The target is an HTH luxR-type domain-containing protein from Cyanobacteriota.

Target sequence: MSTVGTPYLLVILEDRYQSTQNLAIAEVDKYRLTRREAEVWLLRRANYSRKDIAAELCISLDTVKKHLKNIHAKQEMTLYME

Starting antibody Fv, numbered sequentially along each chain: VH: QVQLQESGPGLVKPSETLSLTCTVSGGSISSGYSSWGWIRQPPGKGLEWIGSIYPSGAAYYNPSLKSRVTISVDTSKNQFSLKMNSMTAADTAVYYCARRLTQLPVIRGGDGPDDGDYWGQGTLVTVSS VL: QSALTQPPSVSGAPGQRVAISCTGSSANIGAGQAVHWYQQLPRTAPKLLIYGGNKRPSGVPDRFSGSQSGTSASLVITGLQPEDEADYFCQSRDSSSSAYVFGTGTKVTVL

Folding the sequences together gives this model.
């Protein structure tokens, strides 16, 4: 007979990192981000700096800044319409 | 299939500079979403990341080693290199070069190194007088 | 900056379940950084076992599983087999220094 603190509960607690990643993926769809914007956003949500995002994606720092500006604009538009 | 091979001296005198080269074959060092790293392991002990370099030339270093480490890339030879100054007996270790995985496990359809994390065989560097 | 903490050793009989903890900090695992796991058989280079917290590369049996939450991660081996006797290292990224950091390592012994 199962008891409180079963493996099911432990699986839920151990999946919090994956739940955070799933939320970031859902934001890509919610804000209708392009593929490149999605890559930038997922790294930003994983707490990468703009410089580190540029290195990881092999793009310029200015390009990262442009993507973040576009993402923020899409976020504001989505929130306004809701 | 990408392969990595370390080369360089196996014996270094105290206070001298270690110079190692990693040769990449079966793929281009300039491609994709990977960084190229150096990791060491003292005999019988754990792994320590030394530093990594991206194809762009951006390099990142372990803060505890940063003052004496330089990593560089030579794309024309498909190689990247490690220089470590002021070697001591504490630096005796197996030195590995490796291709490092991206931190974006959820990117589908990209050329991420999800199944392509490659390590060299390692080379023992002994620091002895 | 500092190494991720792992128990020095764990052991189990064949068929049993063992778990390896990996404890970090708010600067690495707790800052949303993925945890990867490496298996190192004697006198060989480390091999990627788990990436992105819970994903298995091709060829890694499903008896290996990973998870992470808060500032910690865990590797679980079910159905322990003699060939699982190895050293296991977790690895993450320190978000403040952009440095990779390995765990202290765990020797798994199969009894």
């Amino acid at each position: 007979m199962s008891t409180v603190g079963t493996p099911y509960l432990l699986v839920i607690l151990e999946d919090r990192y994956q739940s955070t990643q799933n939320l970031a993926i859902a934001e890509v769809d919610k804000y209708r981000l392009t593929r490149r914007e999605a890559e930038v956003w997922l790294l930003r949500r994983a707490n990468y700096s703009r410089k580190d995002i540029a290195a990881e994606l092999c793009i310029s720092l200015d390009t990262v800044k442009k993507h973040l500006k576009n993402i923020h604009a899409k976020q504001e538009m989505t929130l306004y319409m809701e | 299939q990408v392969q990595l091979q370390e080369s360089g001296p196996g014996l270094v005198k105290p206070s001298e500079t270690l110079s190692l080269t990693c040769t990449v074959s079966g793929g281009s060092i300039s491609s994709g979403y990977s960084s190229w790293g150096w990791i060491r392991q003292p005999p019988g002990k754990g792994l320590e990341w030394i530093g990594s370099i991206y194809p762009s030339g951006a390099a990142y270093y372990n803060p505890s080693l940063k003052s004496r480490v330089t990593i560089s890339v030579d794309t024309s030879k498909n190689q990247f290199s490690l220089k470590m100054n002021s070697m001591t007996a504490a630096d005796t270790a197996v030195y590995y070069c490796a291709r490092r995985l991206t931190q974006l496990p959820v990117i589908r359809g990209g050329d991420g190194p999800d199944d392509g994390d490659y390590w060299g065989q390692g080379t023992l560097v002994t620091v002895s007088s | 900056q500092s190494a991720l903490t792992q128990p020095p050793s764990v052991s189990g009989a064949p068929g049993q379940r063992v778990a390896i903890s990996c404890t970090g900090s708010s600067a690495n695992i707790g800052a949303g950084q993925a945890v990867h796991w490496y298996q190192q058989l004697p006198r060989t280079a480390p091999k990627l076992l788990i990436y992105g917290g819970n994903k298995r590369p091709s060829g890694v049996p499903d008896r290996f599983s990973g998870s992470q939450s808060g500032t910690s991660a865990s590797l679980v081996i079910t159905g322990l087999q003699p060939e699982d006797e190895a050293d296991y290292f977790c690895q993450s990224r320190d978000s403040s220094s952009s440095a990779y950091v390995f765990g202290t390592g765990t020797k798994v012994t199969v009894l």

All structures and binding effects here are computed, not measured, and may be mistaken.

## Candidate 1: both chains at once

Combining VH Tyr60Asn with VL Gly52Arg, Arg93Trp and Ser95Asp greatly decreases predicted affinity. In the starting design, VH Tyr60 hydrogen-bonds to target Asp52 and VL Arg93 forms a salt bridge with it. Losing both partners could be costly, but the candidate has no reliable pose to confirm this.

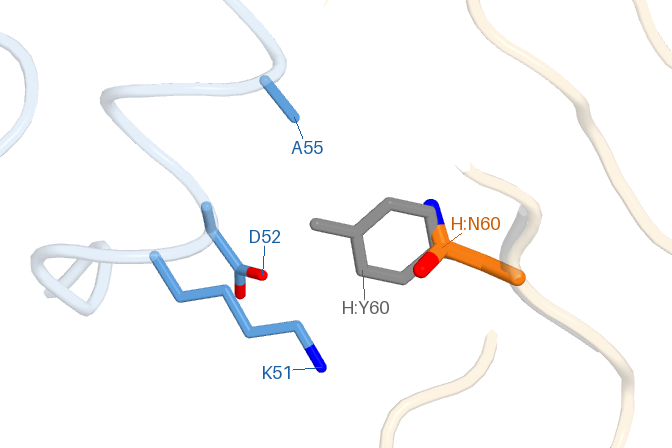
VH Tyr60Asn overlaid on the earlier pose near target Lys51, Asp52 and Ala55, with the old side chain gray, the new one orange and target residues blue. Only one of the repeated predictions is pictured each time, with dashes for its possible hydrogen bonds; only those that persist from model to model count as bonds in the text.

## Candidate 2: moving a tyrosine

With VH Tyr54Asn and VL Gln33Tyr, the antibody is predicted to bind far worse. VH Tyr54 normally rests on target Ala55 and Glu56 and hydrogen-bonds to the latter, while VL Gln33 bonds to the backbone of target Ala46. The model cannot place this variant reliably, so the new contacts are unknown.

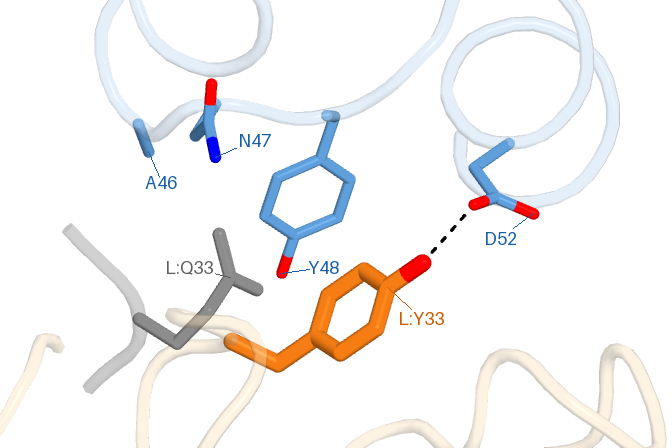
VL Gln33Tyr beside target Ala46, Asn47, Tyr48 and Asp52.

## Candidate 3: proline in CDR-L1

VL Ala31Asn and Gln33Pro together are predicted to be very damaging. VL Ala31 only grazes the target, whereas proline cannot donate the glutamine's hydrogen bond and may distort the loop. The pose is again too uncertain to tell.

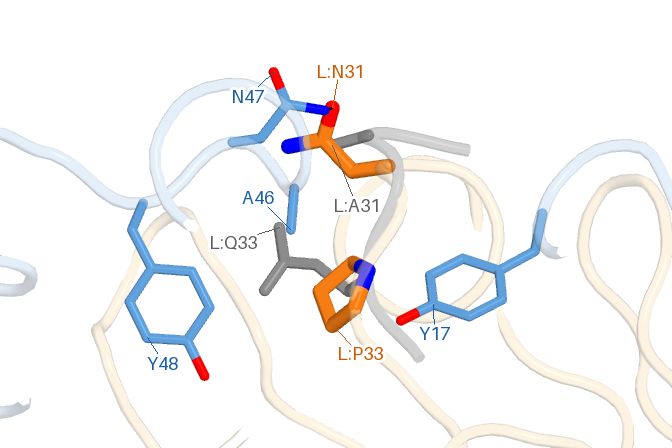
VL Gln33Pro and Ala31Asn near target Tyr17, Ala46, Asn47 and Tyr48.

## Candidate 4: an aromatic in CDR-H3

Predicted affinity increases greatly with VH Arg108Tyr and VL Ala31Thr, and this becomes the working design. The arginine only brushed target Arg35, a like charge. Tyrosine lies against the helix bearing target Arg35, Ala38, Glu39 and Leu42, plausibly a better use of that surface. VL Thr31 remains peripheral, though neither change is tested alone.

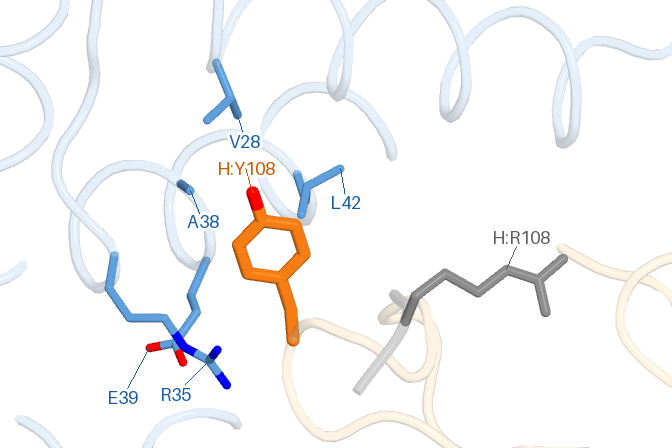
VH Arg108Tyr, with the old binder overlaid on the new pose, near target Arg35, Ala38, Glu39 and Leu42.

## Candidate 5: CDR-H3 and CDR-L1

VH Arg100Leu and Pro105Asp, with VL Gly32Asn and Gln33Ile, are predicted to be helpful, and all are carried forward. VL Asn32 packs against target Tyr17 and Thr20, where glycine offered little, and VL Ile33 trades the backbone bond for contact with target Tyr48.

The VH changes give up a salt bridge to target Glu56 and packing against target Gln21 and Leu42. Gains in CDR-L1 may outweigh these losses, as may new bonds elsewhere, such as VH Tyr33 to target Arg35.

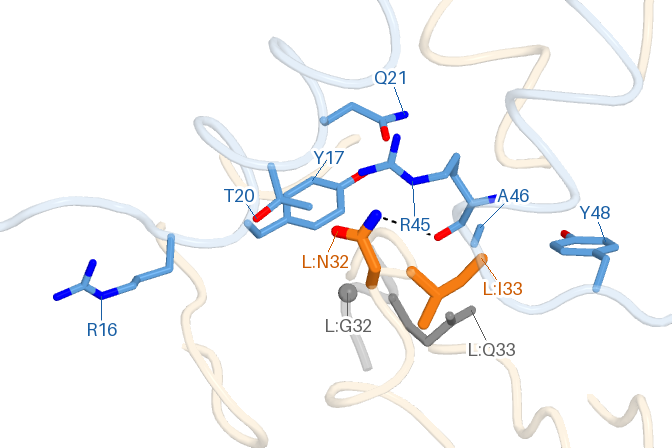
VL Gln33Ile and Gly32Asn near target Tyr17, Thr20, Ala46 and Tyr48.

## Candidate 6: valines near target Asp52

The set of VH Tyr60Val and VL Ile33Phe, Ser95Thr and Ser98Val is far inferior by the score, and yields no dependable pose. VH Tyr60 and VL Ser98 both offer hydroxyls to target Asp52. Valine has none, so the carboxylate may be left short of partners.

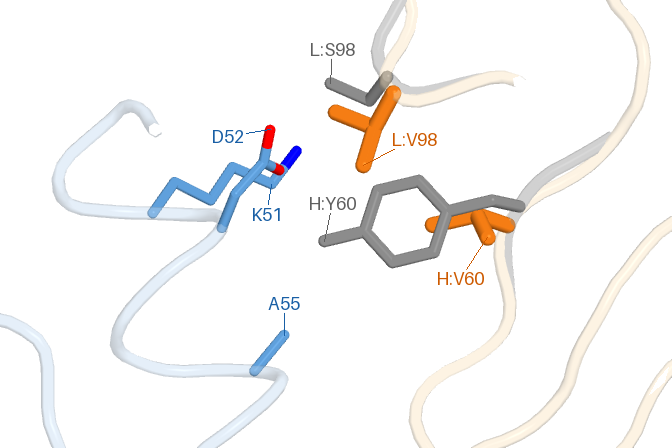
VH Tyr60Val and VL Ser98Val overlaid on the earlier pose near target Lys51, Asp52 and Ala55.

## Candidate 7: small side chains

VH Ala58Ser and Ala59Thr, plus VL Asn32Gly and Ala34Ser, sharply decrease predicted affinity. VH position 58 loosens against target Ala55, and both VL positions lose their packing on target Tyr17. The pose shifts, suggesting that these modest contacts help seat the antibody.

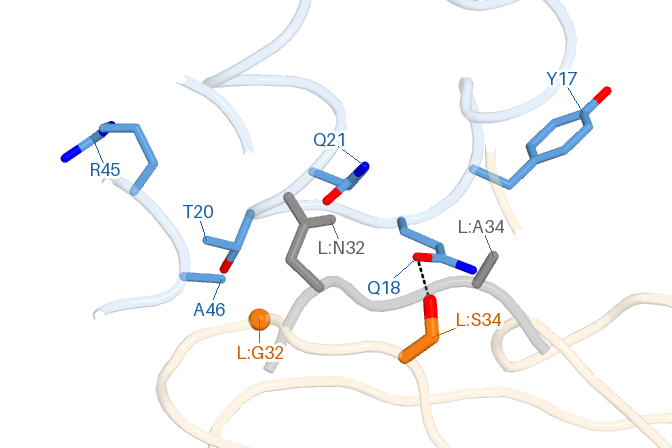
VL Asn32Gly and Ala34Ser near target Tyr17, Thr20 and Gln21.

## Candidate 8: CDR-H2 and both positions 33

A candidate carrying VH Tyr33His, Ser56Ile and Tyr60Lys with VL Ile33Asn is predicted to bind much worse. VH His33 meets target Leu57 instead of bonding to Arg35 and Glu39. VH Ile56 loses serine's bond to the target Ala55 backbone, and VL Asn33 only skims target Tyr48. VH Lys60 hardly reaches target Asp52, so opposite charge seems a poor substitute for the tyrosine's fit.

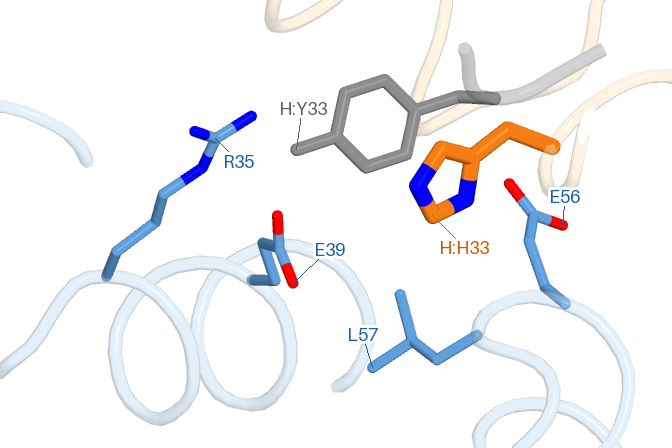
VH Tyr33His among target Arg35, Glu39, Glu56 and Leu57.

## Candidate 9: an acid in CDR-H3

Predicted affinity drops steeply with VH Gln103Glu and Gly110Leu and VL Asn32Gly and Ile33Gln. VH Glu103 adds contacts with target Leu43, Tyr48 and Glu56, and VL Gln33 regains its backbone bond, while VH Leu110 has no lasting contact. The cost may lie in placing an acid near target Glu56, or in VL Gly32 losing its hold on target Tyr17 and Thr20.

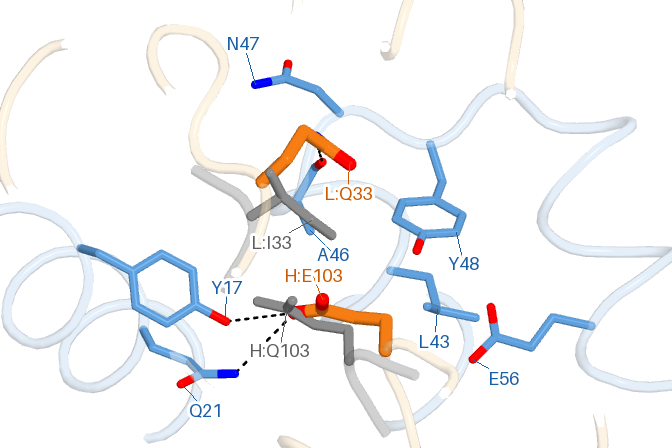
VH Gln103Glu and VL Ile33Gln near target Tyr17, Leu43, Ala46, Tyr48 and Glu56.

## Candidate 10: conservative swaps

VL Ile33Val with Arg93Lys is predicted to be very harmful. The shorter valine only brushes target Tyr48. Lysine still packs there but loses the salt bridge to target Asp52, which suggests that arginine's reach and shape matter as well as its charge.

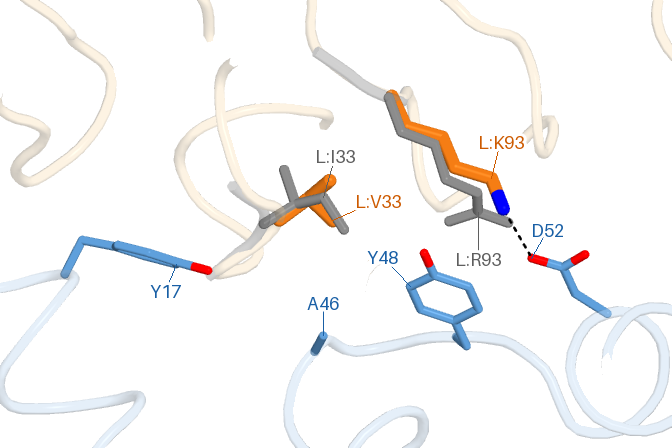
VL Arg93Lys and Ile33Val near target Tyr17, Ala46, Tyr48 and Asp52.

## Candidate 11: revisiting VH 108

Pairing VH Tyr108Arg with VL Ala34Thr makes predicted binding far worse. The arginine forms a salt bridge with target Glu39, but sits close to the positive target Arg35 and gives up the ring's packing. VL Thr34 leaves target Tyr17 and the pose shifts. As in candidate 4, tyrosine appears the better match for this mixed-charge surface.

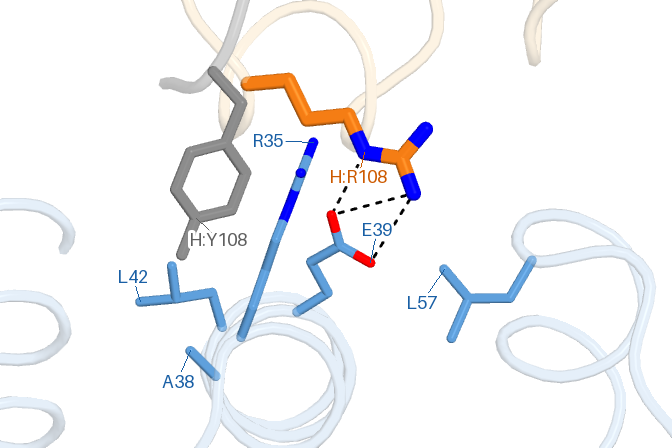
VH Tyr108Arg near target Arg35, Glu39 and Leu42.

## Candidate 12: position 33 on each chain

VH Tyr33Arg with VL Ile33Gln is predicted to be advantageous and becomes the working design. VH Arg33 abandons the tyrosine's bonds to target Arg35 and Glu39 and only grazes Glu56. VL Gln33 restores the bond to the target Ala46 backbone, and the backbones of VH Gln103 and Leu104 now bond to target Glu56. Those gains also appear in candidate 9, so contacts alone do not explain the result.

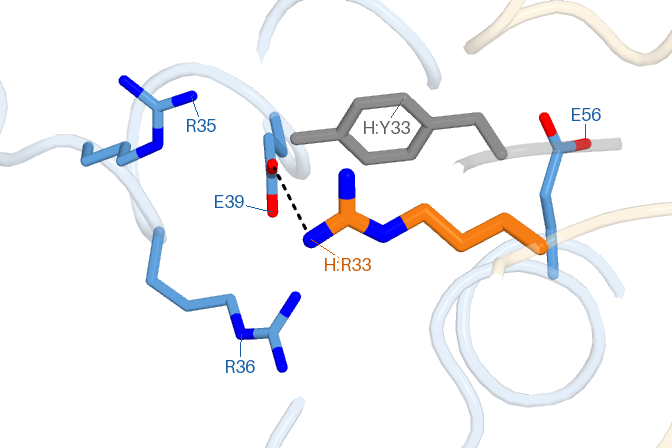
VH Tyr33Arg near target Arg35, Glu39 and Glu56.

## Candidate 13: a lysine and two glycines

Predicted affinity decreases with VH Gln103Lys and VL Thr31Gly, Asn32Gly and Ala99Ser. VH Lys103 keeps the glutamine's contacts and adds a bond to target Gln21, while VL Gly31 preserves a backbone bond to target Asn47. The likelier culprit is VL Gly32, which forfeits the asparagine's bonds to target Gln21 and the Arg45 backbone.

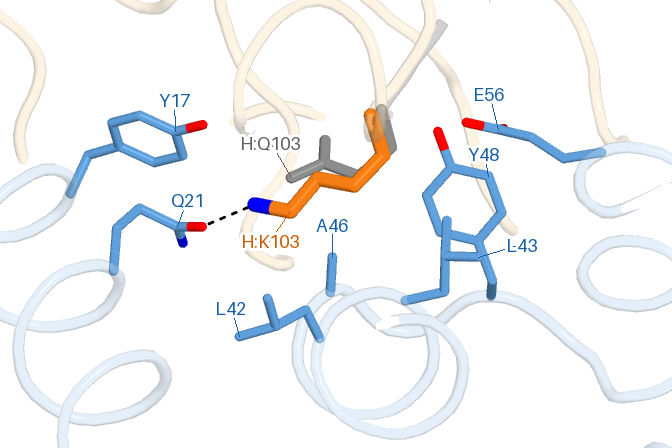
VH Gln103Lys near target Gln21, Leu43, Ala46, Tyr48 and Glu56.

## Candidate 14: rings in CDR-L1

VH Ala58Ser combined with VL Asn32Pro, Gln33Phe and Ala34Ser is far inferior by the score. VL Pro32 packs around target Thr20 and Ala46, and VL Phe33 against target Gln21 and Ile25, but the loop's hydrogen bonds to the target disappear. Nonpolar contact apparently does not make up for them here.

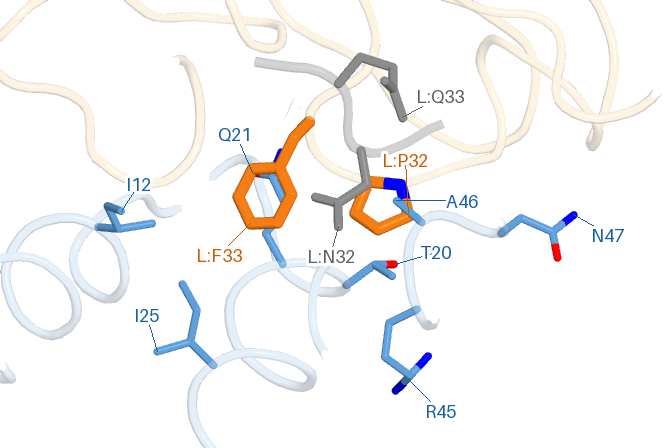
VL Asn32Pro and Gln33Phe near target Thr20, Gln21, Ile25, Arg45 and Ala46.

## Candidate 15: CDR-H3 and CDR-L2

The antibody is predicted to bind much worse with VH Ile107Leu and Tyr108Phe and VL Gly52Glu and Gly53Pro. VH Leu107 still meets target Leu42, but VH Phe108 lacks the hydroxyl that bonded to target Glu39. The new VL residues engage target Tyr17, while CDR-L2 loses its bonds to target Gln18. Either loss could contribute.

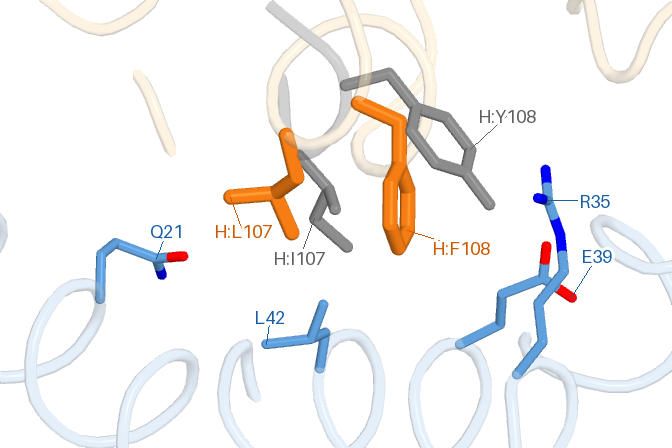
VH Tyr108Phe and Ile107Leu near target Arg35, Glu39 and Leu42.

## Candidate 16: exchanging aromatics

VH Tyr54Trp and Tyr60His, alongside VL Lys55Ala and Arg93Phe, are predicted to be severely damaging, with no trustworthy pose. VL Lys55 was marginal, but the other replaced residues bonded to target Asp52 or Glu56. An aromatic ring alone is probably not enough beside these acids.

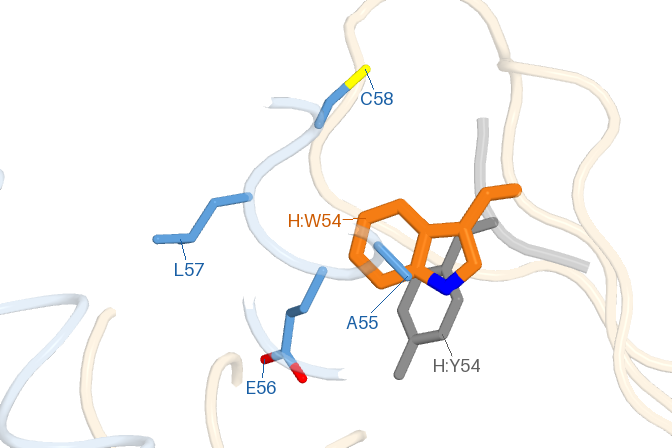
VH Tyr54Trp overlaid on the earlier pose near target Ala55, Glu56, Leu57 and Cys58.

## Candidate 17: arginine and leucines

Together, VH Arg33Ser, Tyr54Arg and Ile107Leu and VL Asn32Leu decrease predicted affinity. VH Ser33 stays peripheral, and VH Leu107 adds contact with target Leu43. VH Arg54 gains a salt bridge to target Glu56 but leaves Ala55. VL Leu32 packs against target Tyr17 without the asparagine's hydrogen bonds, again hinting that this position benefits from a polar side chain.

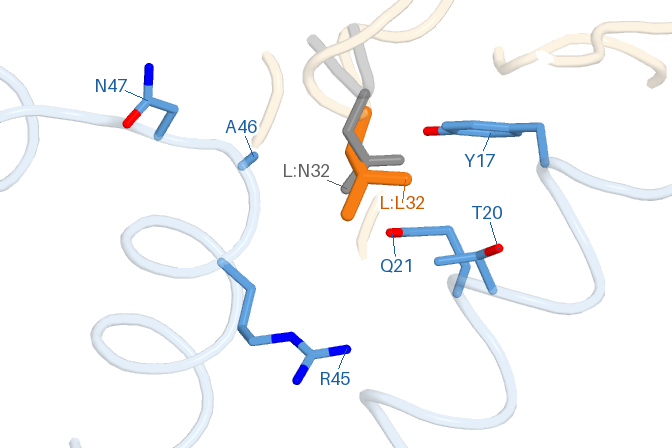
VL Asn32Leu near target Tyr17, Thr20, Gln21, Arg45 and Ala46.

## What this target wants

Candidate 12 is the best design overall and is predicted to bind far better than the start, with a confidently modelled interface. It carries VH Tyr33Arg, Arg100Leu, Pro105Asp and Arg108Tyr, and VL Ala31Thr and Gly32Asn.

Final sequences: VH: QVQLQESGPGLVKPSETLSLTCTVSGGSISSGRSSWGWIRQPPGKGLEWIGSIYPSGAAYYNPSLKSRVTISVDTSKNQFSLKMNSMTAADTAVYYCARLLTQLDVIYGGDGPDDGDYWGQGTLVTVSS VL: QSALTQPPSVSGAPGQRVAISCTGSSANIGTNQAVHWYQQLPRTAPKLLIYGGNKRPSGVPDRFSGSQSGTSASLVITGLQPEDEADYFCQSRDSSSSAYVFGTGTKVTVL

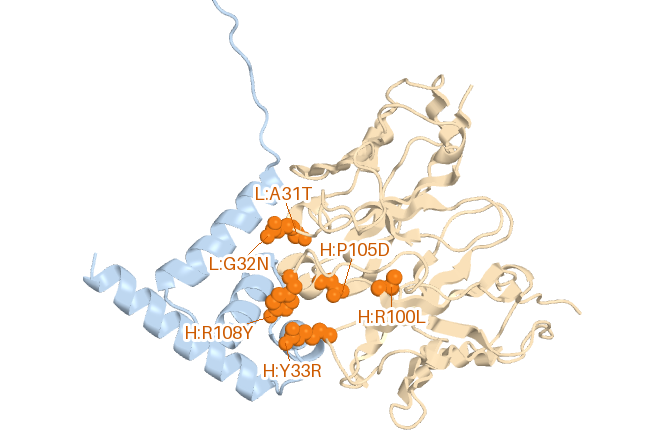
The final complex, with the target pale blue, the binder pale orange and side chains that differ from the start as orange spheres.

Every candidate combines changes, so lessons about single positions are inferences. The predictions favor well-placed hydrogen-bond donors at the target's acidic helix: VH Tyr60, VL Arg93 and VL Ser98 around Asp52, and VH Tyr54 and Thr102 at Glu56. On the neighboring helix, they favor nonpolar VH Ile107 against target Leu42, and VH Tyr108 offering both ring and hydroxyl to target Glu39. Neutral VH Gln103 packs among target Leu43, Ala46 and Tyr48.

In CDR-L1, the preference is for amides, with VL Asn32 and Gln33 bonding to the target backbone at Arg45 and Ala46. VL Gly52 and Asn54 hold target Gln18, and framework VL Gln68 rests on target Tyr17.

The predictions argue against stripping partners from target Asp52, placing arginine at VH 108, or putting glycine, proline or leucine at VL 32. Even a new salt bridge or extra packing can accompany weaker predicted binding when established contacts are given up.